A binder for this site on bis(5'-nucleosyl)-tetraphosphatase [asymmetrical], from a Planctomycetota bacterium, has to solve a problem of mixed chemistry. An exposed strand edge offers backbone hydrogen bonds, while the helix beside it sets a leucine among arginines and glutamates. The binder must cover the greasy patches without stranding the charges around them. All structures and binding outcomes here are computer predictions, and none has been measured.

Target sequence: MSASLQFTPPPLPSLSESKISAAGLLLRRWHGGTDGHWRWLLVQNRKRGEWGFPKGHQDPGESLRETALRECAEETGIALLSIHEPPFELVYALPSGKAKQVAYFPARTSQERVVLSREHQAFAWLPRRDVRKRLIHDTLQKLFLAHVRSLE

Starting binder, an 83-residue minibinder: MKVRVTFEDADGKETEVIGEIKELPSGYFIIEPEENPDEGPTISFAFPKKSLEDAIKRFKDLMEQALKDAGEDIKVTVEVIEE

At the outset, the binder's fourth strand pairs with the target's backbone around A79, L81 and I83. Its second and third strands face the target helix running from R65 to E74, and its own helix covers the target's L80. Each mutant is made from, and compared with, the best design so far, called the parent sequence.

With P25→A, is the binder predicted to become less sticky toward the target? No, it comes out about equally sticky. P25, in a binder loop, rests against the target's G61, whereas alanine makes no lasting contact. That touch appears to be worth little, and the parent sequence stays.

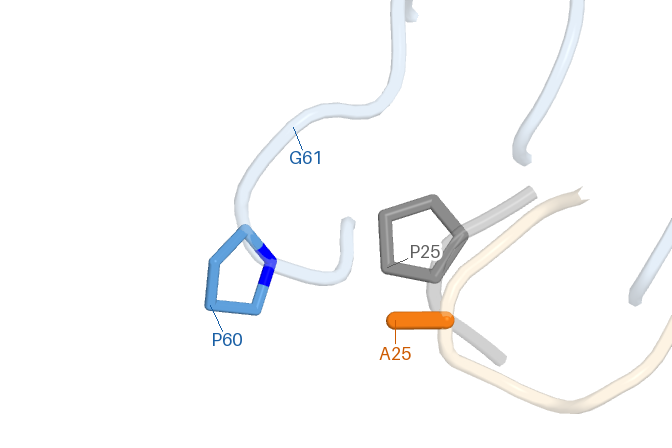
P25→A beside target P60 and G61, with the old side chain gray, the new one orange and target residues blue, as in all the close-ups. Here and below, any dashes link polar atoms that lie close in one sampled model; the text follows the consensus of the predictions, so the two can differ.

What is the expected effect of L62→N? It is expected to diminish binding. From the binder's helix, L62 lies against the target's L80 and Q111. Asparagine only grazes them, and the binder's F59 loses its hold on L80 too. A polar amide is probably a poor cover for a leucine, so L62 stays.

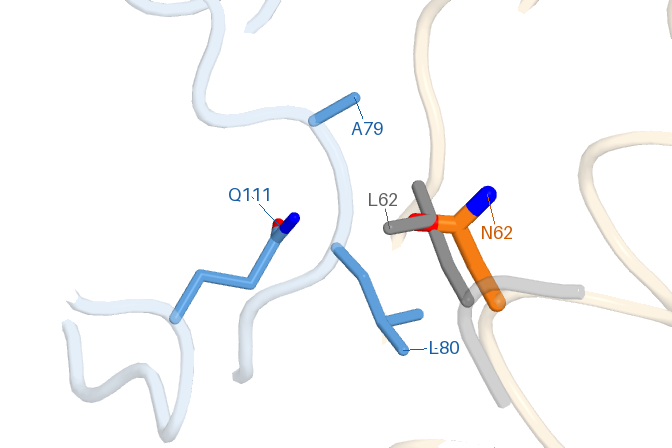
L62→N near target A79, L80 and Q111.

Which is predicted to bind more strongly, the parent sequence or a mutant with F45→L and M63→A? The parent sequence is, and it is retained. On the binder's fourth strand, leucine keeps the contact of F45 with target A79, adds a backbone hydrogen bond to it and reaches target L69. In the binder's helix, A63 still touches target L80. However, the backbone bonds from binder T42 to target I83 and from binder A46 to target A79 disappear, as does the contact of binder P41 with target H84. Disturbed strand pairing may be the cost, though neither edit can be blamed alone.

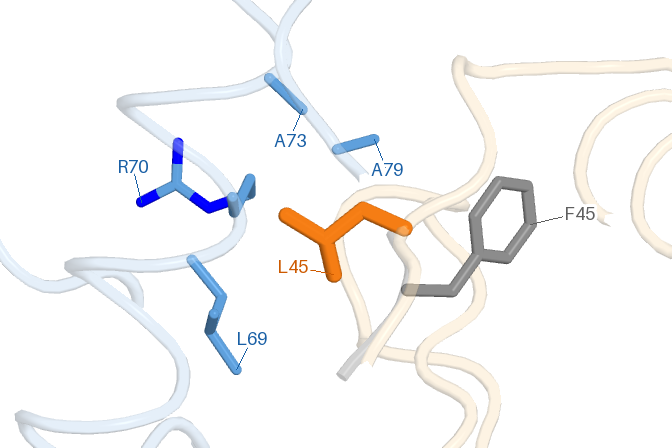
F45→L with target L69, R70, A73 and A79.

Does the F59→V mutant bind more tightly than the parent sequence in the model? No, its predicted binding is weaker. The ring of F59 reaches from the binder's helix to the target's L80, and valine seems too short to do so. A new contact between binder F47 and target A79 does not compensate, and F59 stays.

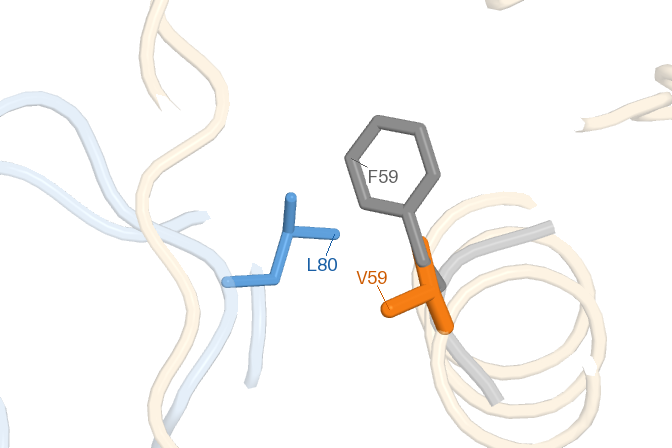
F59→V beside target L80.

In the computed complex, do E32→A and F59→W together tighten or loosen the association? They loosen it greatly, and the model cannot place the binder with any confidence. E32, on the binder's third strand, forms a salt bridge with target R65 that alanine cannot make. Tryptophan may also be too bulky where F59 meets target L80. Without a reliable structure either explanation is conjecture, and both edits are dropped.

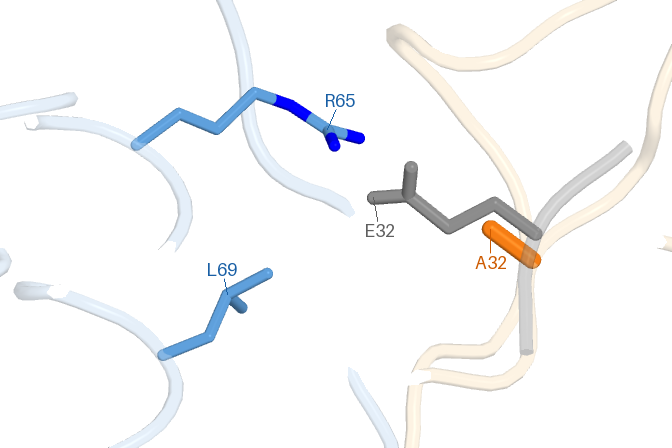
E32→A with target R65 and L69.

Do S44→D and F45→L weaken the predicted interaction? Yes, severely. In the parent sequence, binder S44 sits against target L69 and shares a backbone hydrogen bond with target L81, while F45 touches target A79. Both new residues merely brush A79, and binder L62 loses target Q111. A carboxylate beside a leucine would be costly to strip of water, which makes aspartate a plausible culprit. Yet F45→L also appears in an earlier unfavorable mutant, so it may share the blame. Neither edit is kept.

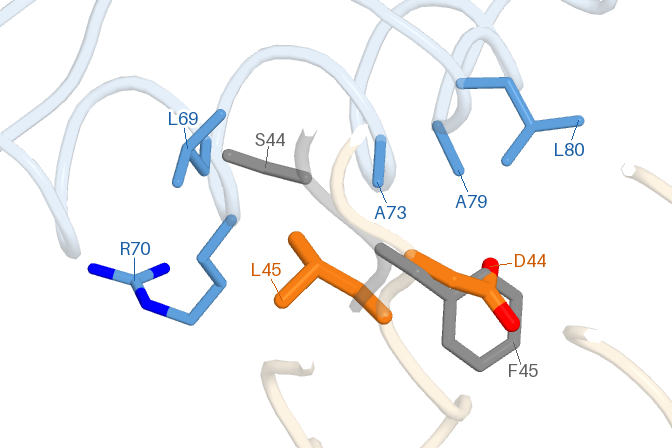
S44→D and F45→L near target L69, R70, A73, A79 and L80, with the old binder superimposed on the new pose.

Does I30→F leave the binder less sticky in the prediction? Yes, less sticky. I30, on the binder's third strand, fits against the target's E66 and L69. Phenylalanine keeps steady contact with neither, and binder L24 loses target R70. Shape seems to matter here as well as hydrophobicity, and I30 remains.

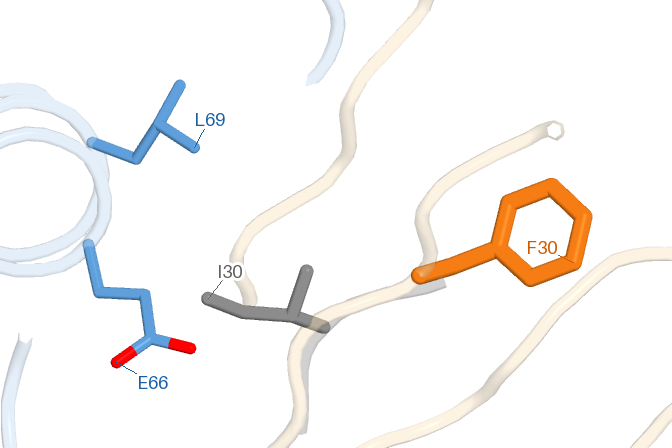
I30→F facing target E66 and L69.

What should I30→A with T42→S do to binding? The pair is expected to reduce it, and is not adopted. Binder A30 scarcely reaches target L69. In the binder's loop, S42 retains the backbone bond to target I83 and hydrogen bonds to target R65, which threonine only leans on. Binder P25 gains target E62, but L24 again loses target R70, and E32 comes near the like-charged target E66. Taken with the phenylalanine result, this suggests that position 30 needs a medium-sized side chain, although the serine's share is unknown.

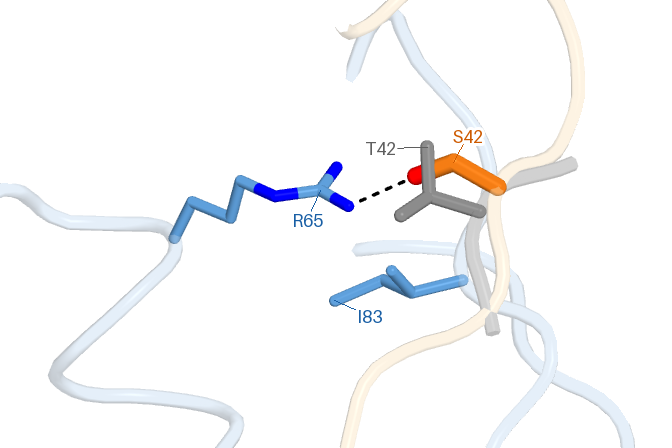
T42→S with target R65 and I83.

How does a mutant with L24→A and S44→P rank against the parent sequence? The parent sequence is predicted to bind far more strongly, and the mutant finds no dependable docking position. L24, on the binder's second strand, spans target E62, E66 and R70, which alanine is probably too small to do. Proline lacks a backbone NH and suits a paired strand poorly, so it may spoil the bond from binder position 44 to target L81. The effects cannot be separated, and both edits are discarded.

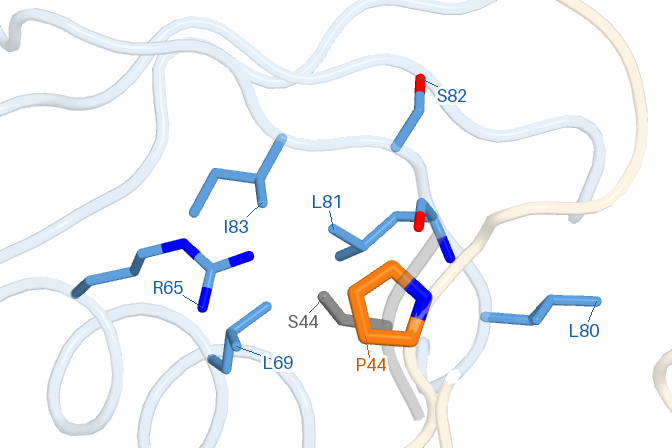
S44→P superimposed on the earlier design's pose, near target R65, L69 and L80 through I83.

Is a binder with N36→V and A66→S predicted to hold the target more tightly? Yes, it is. N36, in a binder loop, has no stable contact, whereas valine lies against target R65. In the binder's helix, A66 only skims target L80 and S110, whereas serine hydrogen bonds to S110. A backbone bond also forms between binder G40 and target E85. Valine may suit the arginine's hydrocarbon stem, and serine supplies a hydroxyl for a polar neighbor. Either could account for the gain, and both enter the parent sequence.

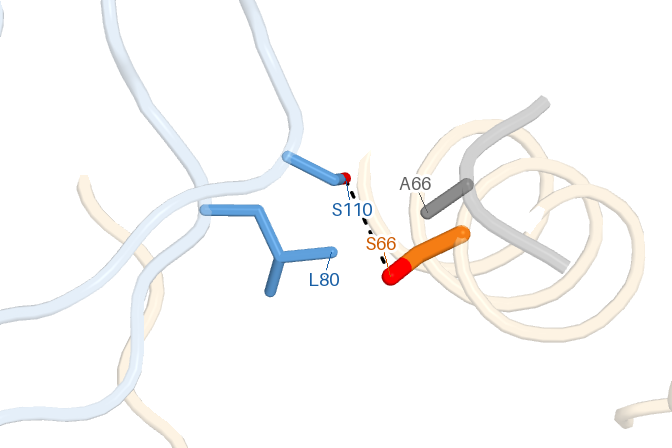
A66→S with target L80 and S110.

Do T42→D and A70→Y tighten or loosen the modelled complex? They tighten it. Binder T42 contributes a backbone bond to target I83. Aspartate instead nestles against target L80 and L81, forms a salt bridge with R108, and hydrogen bonds to S82 and the backbone of S110. In the binder's helix, A70 has no steady partner, while tyrosine lies against target S110 and hydrogen bonds to its backbone and to R108.

The surroundings shift too. Binder G40 trades target E85 for R108, binder I43 pairs with the backbone of target L81, and binder K22 bonds to the backbone of target G61. Binder L24 and Y28 give up target E66 and A73, respectively. The polar network around the target's R108 is the likely benefit, though the credit cannot be divided. Both edits are carried forward.

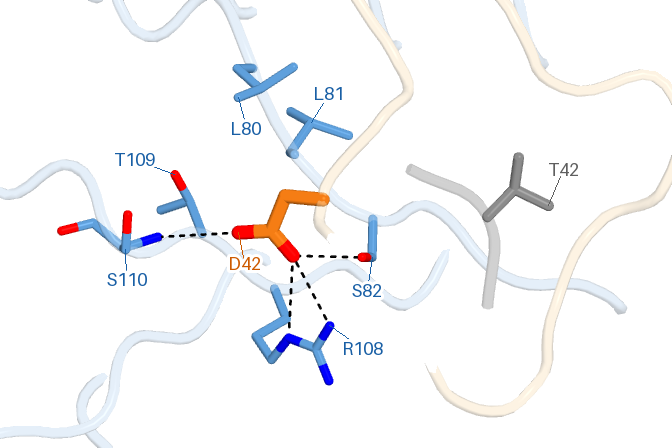
T42→D among target L80, L81, S82, R108, T109 and S110, with the old binder superimposed on the new pose.

Does S44→A weaken the computed interaction? Yes, by a large margin. Alanine keeps the binder's contacts with target L69 and L81, including the backbone bond, but no longer touches I83. Elsewhere, hydrogen bonds vanish from binder K22 to target G61, G40 to target R108, and D42 to target S82, while L24 regains target E66. The local change hardly explains so large a loss. Serine may help seat the strand in a way that alanine, aspartate and proline cannot, and it stays.

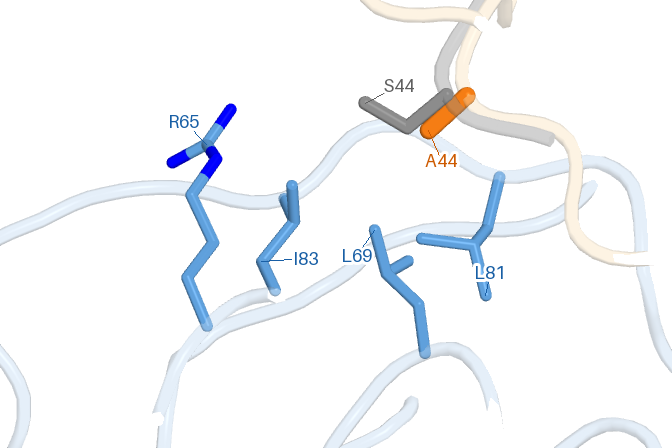
S44→A with target R65, L69, L81 and I83.

With K22→Q and F45→Y, does the model make the binder less sticky? Yes, much less. K22, on the binder's second strand, forms a salt bridge with target E66 and bonds to the backbone of G61. Neutral glutamine manages only a hydrogen bond to E66. Binder Y45 keeps target A79 and adds L80, and L24 picks up target E66, but S44 loses target L69 and D69 loses its bond to target S110. The missing charge, the added hydroxyl or both could be responsible, and the parent sequence stands.

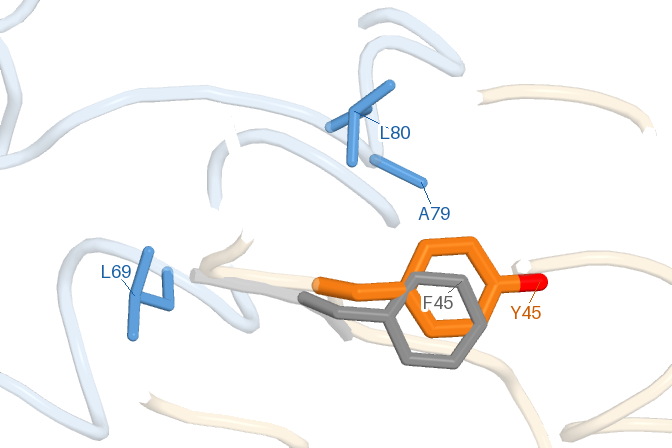
F45→Y near target L69, A79 and L80.

What effect is expected from K22→R with V36→F? Essentially none, so neither is kept. Arginine reproduces the binder lysine's salt bridge with target E66 and its bond to G61, and phenylalanine leans on target R65 as valine does. Binder F45 lets go of target A79 with no evident net cost. The result is consistent with either positive side chain serving at position 22.

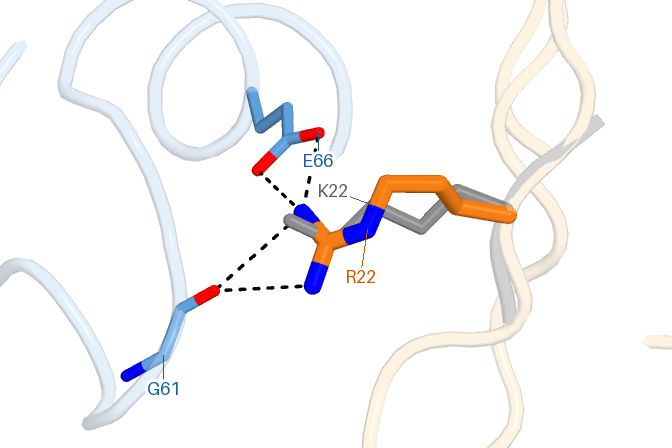
K22→R with target G61 and E66.

Which comes out as the stronger binder, the I43→M mutant or the parent sequence? The mutant is predicted to be stronger, and it becomes the parent sequence. Both residues, on the binder's fourth strand, make the same backbone bond with target L81, and binder F45 loses target A79. These contacts do not explain the gain. The flexible methionine may settle better within the binder, but that is a guess.

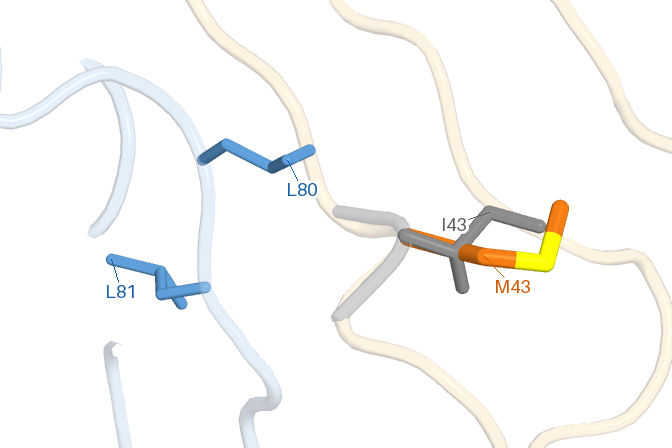
I43→M beside target L80 and L81.

Do L67→F and D69→N give tighter predicted binding? No, it is essentially unchanged, and the edits are left out. Both lie in the binder's helix, where neither leucine nor phenylalanine at 67 steadily touches the target. Binder N69 preserves the aspartate's packing and hydrogen bond with target S110 and adds a bond to its backbone. Hydrogen bonding, more than charge, seems to be what this position supplies.

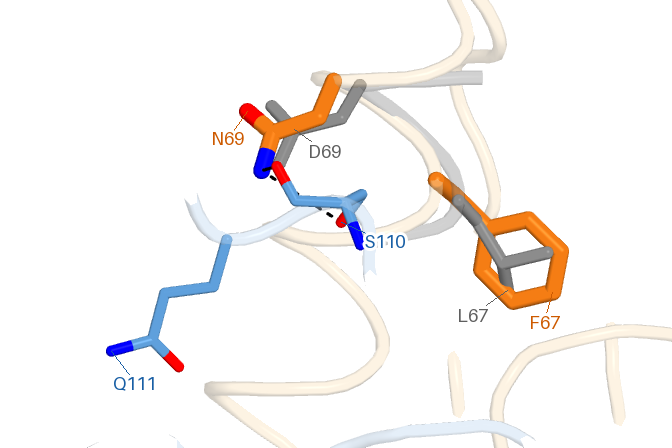
D69→N and L67→F near target S110 and Q111.

The best design overall is the I43→M mutant, which also carries N36→V, T42→D, A66→S and A70→Y. It is predicted to bind far better than the starting binder, and its modelled interface is a confident one.

Final sequence: MKVRVTFEDADGKETEVIGEIKELPSGYFIIEPEEVPDEGPDMSFAFPKKSLEDAIKRFKDLMEQSLKDYGEDIKVTVEVIEE

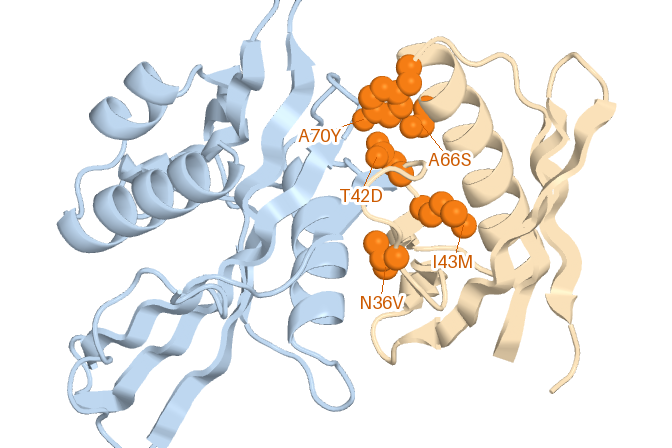
The final complex, with the target pale blue, the binder pale orange and the side chains that differ from the start shown as orange spheres.

The predictions favor a binder that pairs its backbone with the target's A79 and L81, through binder positions 43, 44 and 46, with serine at 44 and methionine over isoleucine at 43. They favor a hydrophobic cover for target L80, made of binder F59, L62 and M63, and isoleucine at 30 against target L69. Around these, the preferred designs match the target's charges: lysine or arginine at 22 for E66, glutamate at 32 for R65, and aspartate at 42 for R108. Binder L24 and Y28 lie along target R70, while S66, Y70 and aspartate or asparagine at 69 offer hydrogen bonds to target S110.

The same predictions argue against shortening F59, making L62 polar, putting a ring at 30 or replacing S44, even with alanine. Edits to binder L24, E32 and F45, and removal of the charge at 22, deserve caution, although each was tested only alongside another edit. Binder positions 25 and 67 appear to tolerate change.